The surface this nanobody covers on its target, a bacterial DksA/TraR C4-type zinc finger protein, is built mostly from helices, with a short loop alongside. Leucine and isoleucine side chains lie there among glutamines and charged residues. All structures and binding effects described here come from computation, and none has been measured at the bench.

The target sequence: MDKKLTKTFIDSQKERLEKDLKKILQQIEDLKKDDPFSDPDHASDNAAVDTDVREQVGHDTIEAQIKDLNRKTNDIKAALGRIEKNKYGHCEKCGKVVPLARLKLIPEAQYCVACEAKLRQ

The starting nanobody, our first parent sequence: QVQLQESGGGLVQPGGSLRLSCAASLFTLGNTPMSWVRQAPEKGLEWVSTISYFVGDTYYKDSVKGRFTVSRDNAKNTLYLQMNSLKPEDAAQYYCARDDDLYFGGLSPIYLLRGQGTQVTVSS

Predicted starting complex, target first:
């Protein structure tokens, strides 16, 4: 029995992944513009310590958000690569088909639930 | 560092309503699946609702369908759970969680426990 996902479903997931990648890349650029340290003329003038601390906390928050978005872009690019190589929808560790419900929720999913759990142990 | 902060719980009569909030600070909430889970005293964690990222498809435990609505506000980086027609069996500590795996047999409750949760009490 053919347990592979349909071509129509994989094509729709590719379009979703490509659209999501564009959105995330734009969000990263927007966050860089909002970083207190992105404008040398306005980053941390010798204001009060509380002002400097607020700018540092704002920078750290944005930096964490960008780091997280970068991880997401890498996962999406890897999923697009799996589509190109006709490997999309299979667990990268055990080879079993990733459940459809999981792929609908996380199009970039690399592992089935069981293998994901083992990797976190 | 705290990534998630739940709020909006409280005491309500049966049939009442509450809106829970979950603020995210160290990640962009709209770019990841988000879930609500709950834990009643002496009970295990119970999945309540999930919202998918970007598309915003919503999923609910059968016992709350039609009464609870999950949503998000991307501008405020905040997840919501509107709870209507509350019943005594809805009383629990409510947590938001980053990660779809909680609905599908989740990898670890550690993502769920990043915030302190918010208590919902339903009493006559």
């Amino acid at each position: 029995m053919d347990k592979k996902l349909t071509k129509t479903f994989i094509d729709s997931q590719k379009e979703r992944l490509e659209k999501d990648l564009k959105k995330i890349l734009q969000q990263i650029e927007d966050l860089k513009k909002d970083d207190p340290f992105s404008d040398p003329d306005h980053a941390s003038d010798n204001a009060a310590v509380d002002t400097d601390v607020r700018e540092q906390v704002g920078h750290d928050t944005i930096e964490a958000q960008i780091k997280d978005l970068n991880r997401k872009t890498n996962d999406i690019k890897a999923a697009l690569g799996r589509i190109e190589k006709n490997k999309y929808g299979h667990c990268e560790k055990c080879g079993k088909v990733v459940p459809l419900a999981r792929l609908k929720l996380i199009p970039e999913a690399q592992y089935c639930v069981a293998c994901e759990a083992k990797l976190r142990q | 560092q705290v990534q998630l902060q739940e709020s909006g719980g409280g005491l309500v009569q049966p049939g009442g309503s509450l809106r829970l909030s979950c603020a995210a600070s160290l990640f962009t909430l709209g770019n990841t699946p988000m879930s609500w889970v709950r834990q009643a005293p002496e009970k295990g964690l119970e999945w309540v609702s999930t919202i998918s990222y970007f598309v915003g498809d919503t999923y609910y435990k059968d016992s709350v369908k039609g009464r609870f609505t999950v949503s998000r506000d991307n501008a405020k980086n905040t997840l919501y759970l509107q709870m209507n027609s509350l019943k005594p069996e809805d009383a629990a500590q409510y947590y938001c969680a980053r990660d779809d795996d909680l609905y599908f047999g989740g990898l670890s409750p550690i993502y769920l426990l990043r915030g302190q949760g918010t208590q919902v009490t339903v009493s006559s």

Numbering runs sequentially along each chain, without an antibody scheme.

We begin with Pro33 to Met in the binder's CDR1, where the proline rests against target Leu105 and Ile106. The edit yields a binder predicted to grip the target less firmly than the parent sequence. The variant cannot be placed reliably on the target, so I have no new contacts to read. Proline is compact and restrains the backbone, and a long, flexible methionine probably gives up both advantages.

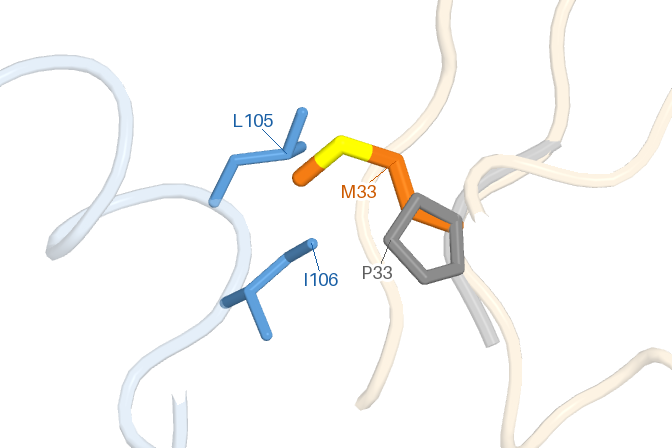
Pro33 to Met, overlaid on the parent's pose by Leu105 and Ile106, with the old side chain gray, the new one orange and target residues blue. Here and below, any dashes link polar atoms that lie close in one sampled model; only those that persist from model to model count as bonds in the text.

Tyr53 to Phe, in CDR2, removes the hydroxyl from a residue that lies against target Pro107 and Glu108 and hydrogen-bonds to the glutamate. The computed verdict is that binding worsens. No dependable binding mode emerges, but since the ring is retained, the missing hydrogen bond is the natural suspect.

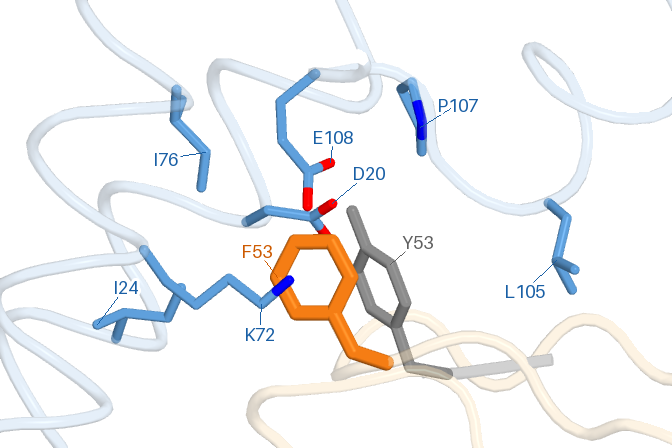
Tyr53 to Phe, with target residues including Lys72, Pro107 and Glu108.

Arg98 to Trp replaces a CDR3 residue that forms a salt bridge with target Asp68. Binding-wise, the variant is predicted to be impaired, and its position on the target is uncertain. A neutral indole cannot complement the aspartate's charge, and its bulk may also be hard to accommodate.

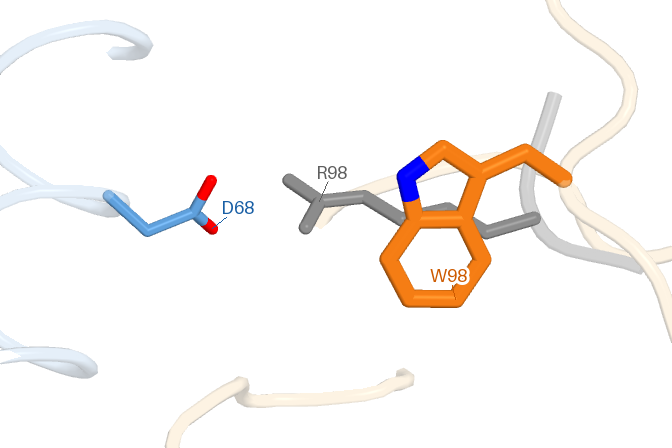
Arg98 to Trp, overlaid on the parent's pose near target Asp68.

Arg98 to Gly removes that same salt-bridging side chain altogether. Following this edit, the binder is expected to bind more weakly, again without a well-defined complex. Glycine cannot crowd anything, so the lost charge is the simplest explanation shared with tryptophan, though a looser backbone may contribute.

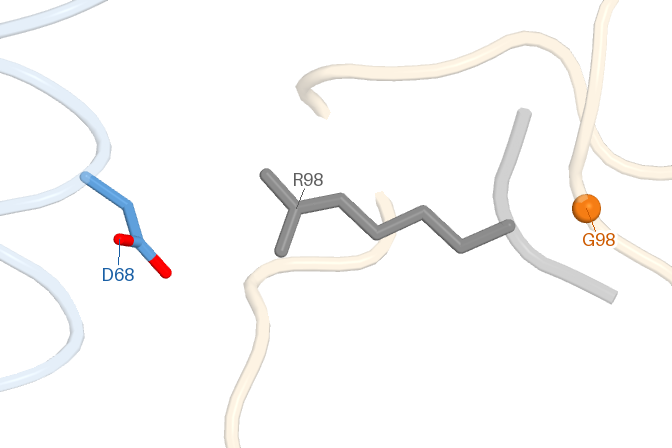
Arg98 to Gly, shown with target Asp68.

Further along CDR3, Leu107 to His changes a residue that leans on target Val113. The modelled interface is plausibly more stable, and this variant becomes the parent sequence. His107 makes no persistent contact with the target, so the contacts do not explain the gain.

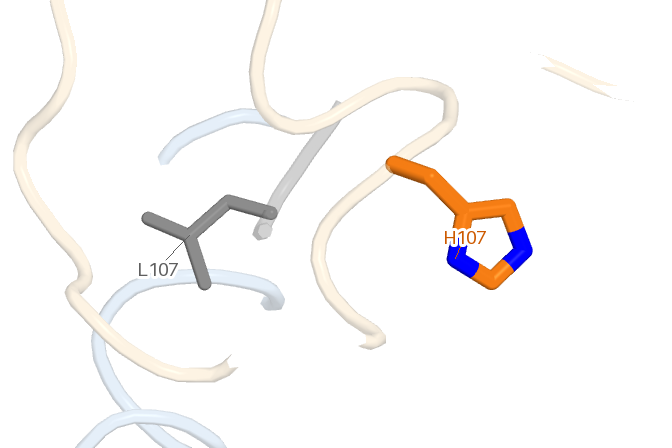
Leu107 to His, with the earlier binder overlaid on the variant's pose and no target residue near enough to draw.

Asn31 to Gln adds a methylene in CDR1, where the asparagine hydrogen-bonds to target Gln27, touches Leu69 and makes a backbone hydrogen bond with Lys72. The predicted call is reduced binding. The nanobody shifts, and Gln31 only grazes Lys72. Binder Ser25 also loses its backbone hydrogen bond to target Gln65, and binder Pro33 comes away from target Ile106. I suspect the longer side chain carries the amide out of register with Gln27.

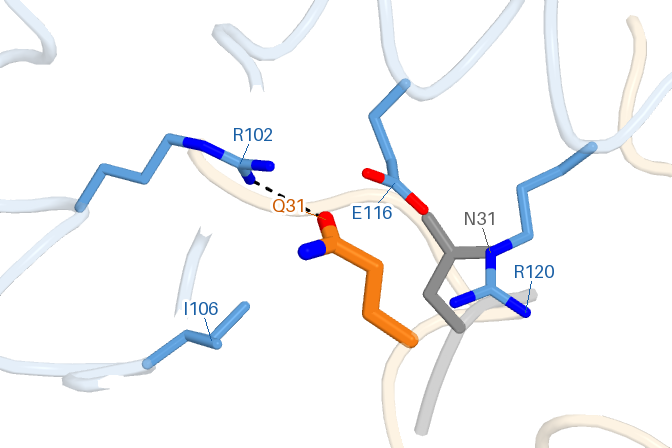
Asn31 to Gln, with the parent overlaid on the variant's pose and target Arg102, Ile106, Glu116 and Arg120 drawn.

Tyr53 to Leu takes away both the ring and the hydroxyl that meet target Pro107 and Glu108. This gives a binder predicted to hold the target far less firmly than the parent sequence does. There is no trustworthy placement to inspect, but a shorter, branched side chain presumably replaces neither the flat packing face nor the hydrogen bond.

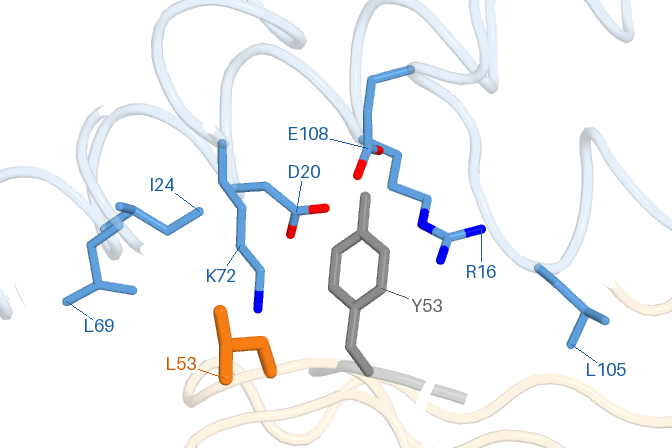
Tyr53 to Leu, with target residues including Lys72, Leu105 and Glu108.

Arg98 to Tyr puts a phenol in place of the binder's charged partner for target Asp68. The verdict from the prediction is much worse binding, with no settled arrangement of the two proteins. A hydroxyl can donate a hydrogen bond to a carboxylate, but here it seems a poor substitute for the ion pair.

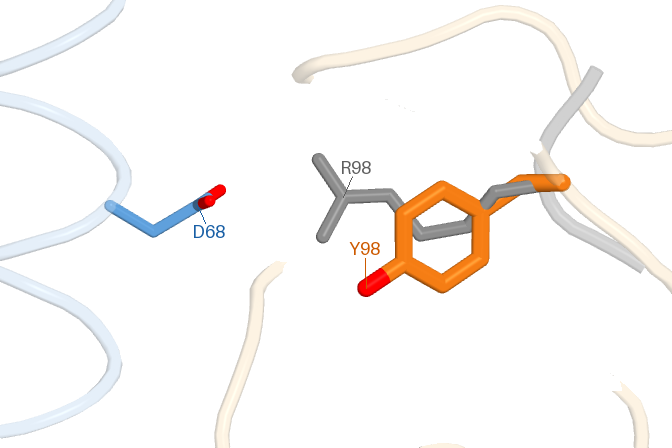
Arg98 to Tyr, superposed on the parent's pose beside target Asp68.

Thr28 to Leu alters a CDR1 residue that only brushes target Gln27, Gln65 and Leu69. In predicted binding, the variant is greatly improved, and Leu28 joins His107 in the parent sequence. The leucine now sits against Gln65 and Leu69. Its extra reach probably fills space that threonine left open, burying nonpolar surface against the target's leucine and the aliphatic stem of the glutamine.

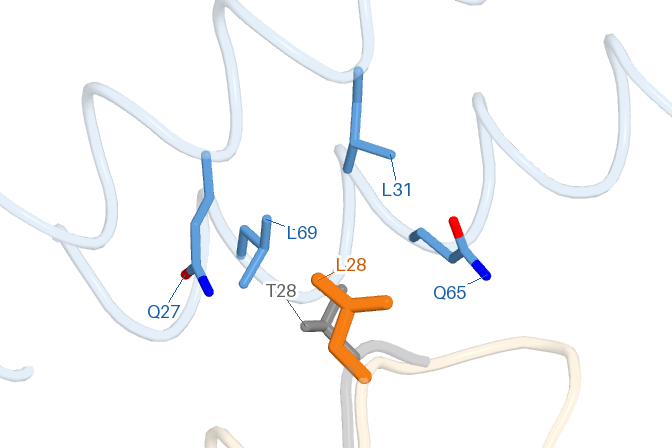
Thr28 to Leu among target Gln27, Leu31, Gln65 and Leu69.

Arg98 to Tyr comes up again on this new parent, where the arginine still pairs with target Asp68. After the edit, the nanobody is computed to bind far more weakly and has no clear docking position. Better packing at binder position 28 apparently does not make the salt bridge dispensable.

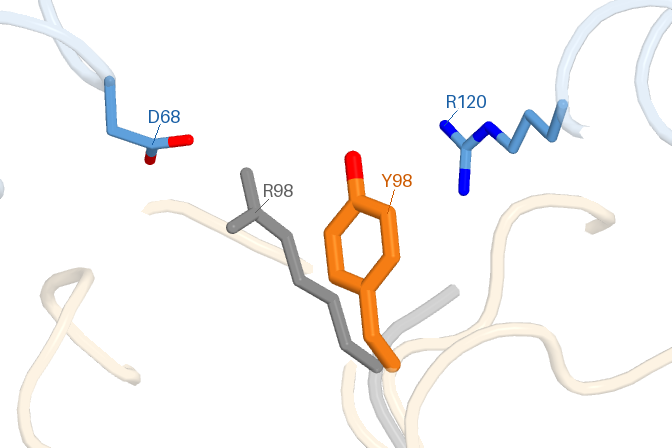
Arg98 to Tyr, overlaid on the pose of the Leu28 parent, with target Asp68 and Arg120.

Phe27 to Thr exchanges a CDR1 ring that lies against target Asp68 for a small polar side chain. The resulting interface is predicted to be far less stable, and its geometry is unresolved. Threonine probably cannot cover the same surface. The ring might also support the loop or shield the neighbouring salt bridge from water.

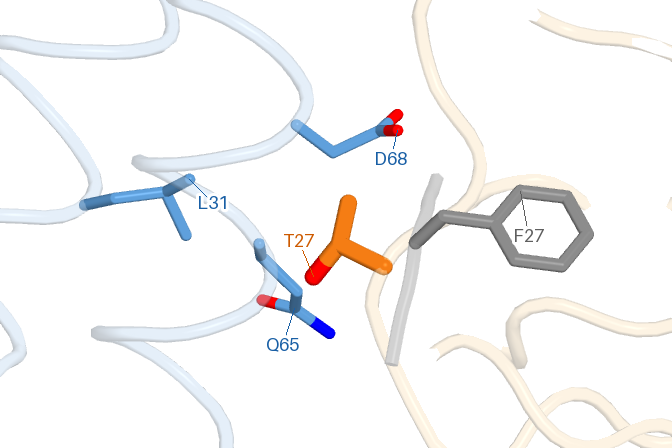
Phe27 to Thr, overlaid on the parent's pose near target Leu31, Gln65 and Asp68.

Leu28 to Phe enlarges the binder side chain nestled against target Gln65 and Leu69. Here the prediction is sharply reduced binding, with no credible placement of the variant. Taken with the threonine comparison, this suggests a site that accepts a medium-sized aliphatic group but has little room for a rigid ring.

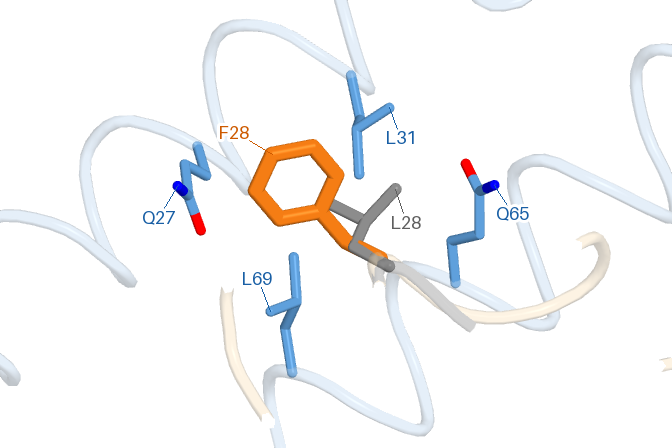
Leu28 to Phe among target Gln27, Leu31, Gln65 and Leu69.

Tyr53 to His changes a residue that, in the current parent, contacts target Lys72 and Pro107 and hydrogen-bonds to Glu108. The edit yields a binder expected to grip much less firmly, and how it would sit is unclear. Histidine is aromatic and can donate a hydrogen bond, but it may be too short to reach the glutamate while staying against the proline.

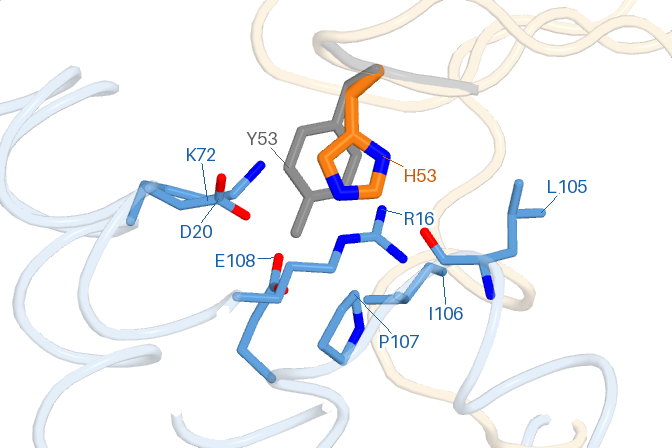
Tyr53 to His, overlaid on the parent's pose, with target residues including Lys72, Pro107 and Glu108.

Thr50 to Phe introduces a ring in CDR2 where the threonine meets target Leu105. The modelled verdict is that binding worsens greatly. With no reliable complex I can only infer the cause, but binder Pro33 touches the same leucine, and there may be no space for a large group.

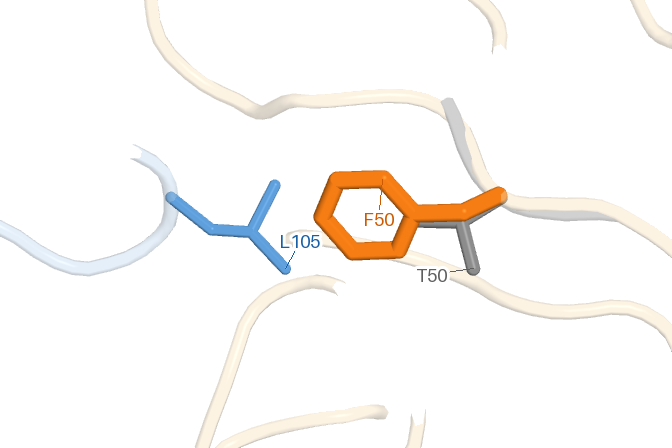
Thr50 to Phe, superposed on the parent's pose beside target Leu105.

Asn31 to Phe replaces the binder residue that hydrogen-bonds to target Gln27, contacts Leu69 and has a backbone hydrogen bond with Lys72. As for binding, the variant is predicted to be improved, and the edit is kept. Phe31 gives up the hydrogen bond to Gln27 but packs against Ile24, Gln27 and Leu69, and the backbone bond survives. Elsewhere, binder Leu28 gains contact with target Gln27, while binder Phe104 leaves target Ala101. The broader nonpolar contact likely outweighs the lost hydrogen bond, a compensation glutamine could not offer.

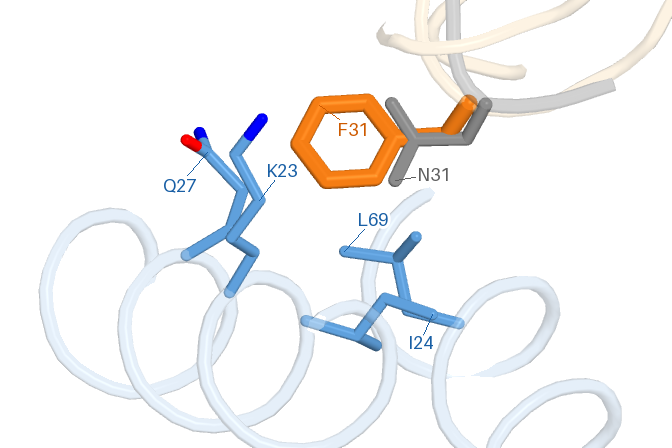
Asn31 to Phe beside target Lys23, Ile24, Gln27 and Leu69.

The best design overall carries Thr28 to Leu, Asn31 to Phe and Leu107 to His. It is predicted to bind far better than the starting nanobody, through a well-defined interface.

Its sequence: QVQLQESGGGLVQPGGSLRLSCAASLFLLGFTPMSWVRQAPEKGLEWVSTISYFVGDTYYKDSVKGRFTVSRDNAKNTLYLQMNSLKPEDAAQYYCARDDDLYFGGHSPIYLLRGQGTQVTVSS

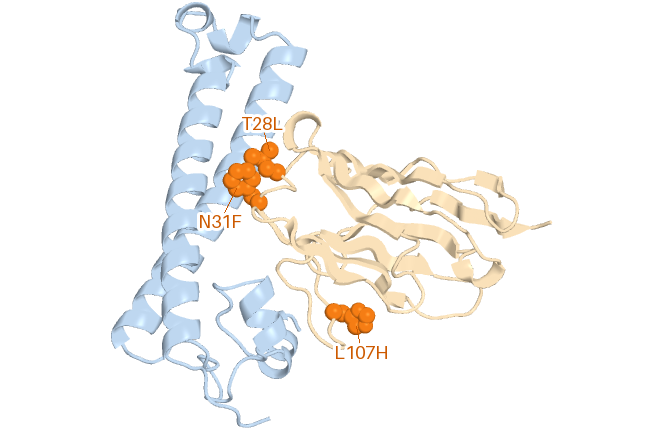
The whole final complex, with the target pale blue, the binder pale orange and the side chains of Leu28, Phe31 and His107 as orange spheres.

For this target, the predictions favor a CDR1 that covers the helical patch of Ile24, Gln27, Gln65 and Leu69 with well-fitted nonpolar side chains: leucine at binder position 28, in preference to threonine or phenylalanine, and phenylalanine at 31, in preference to either amide. Target Asp68 is best served by binder Arg98 for charge and Phe27 for packing, even though target Arg71 lies near that arginine. At target Pro107 and Glu108, the preferred partner is binder Tyr53, which supplies both a ring and a far-reaching hydroxyl.

Histidine is favored over leucine at binder position 107, for no evident structural reason. In the final model, binder Phe54 also covers target Asp20, Lys23 and Ile24, and binder Asp101 pairs with target Arg120, though no variant tests either position. Against target Leu105, the predictions favor keeping the binder compact, with Pro33 and Thr50. They argue against adding bulk there, removing the charge at 98, or trimming the aromatic side chains at 27 and 53.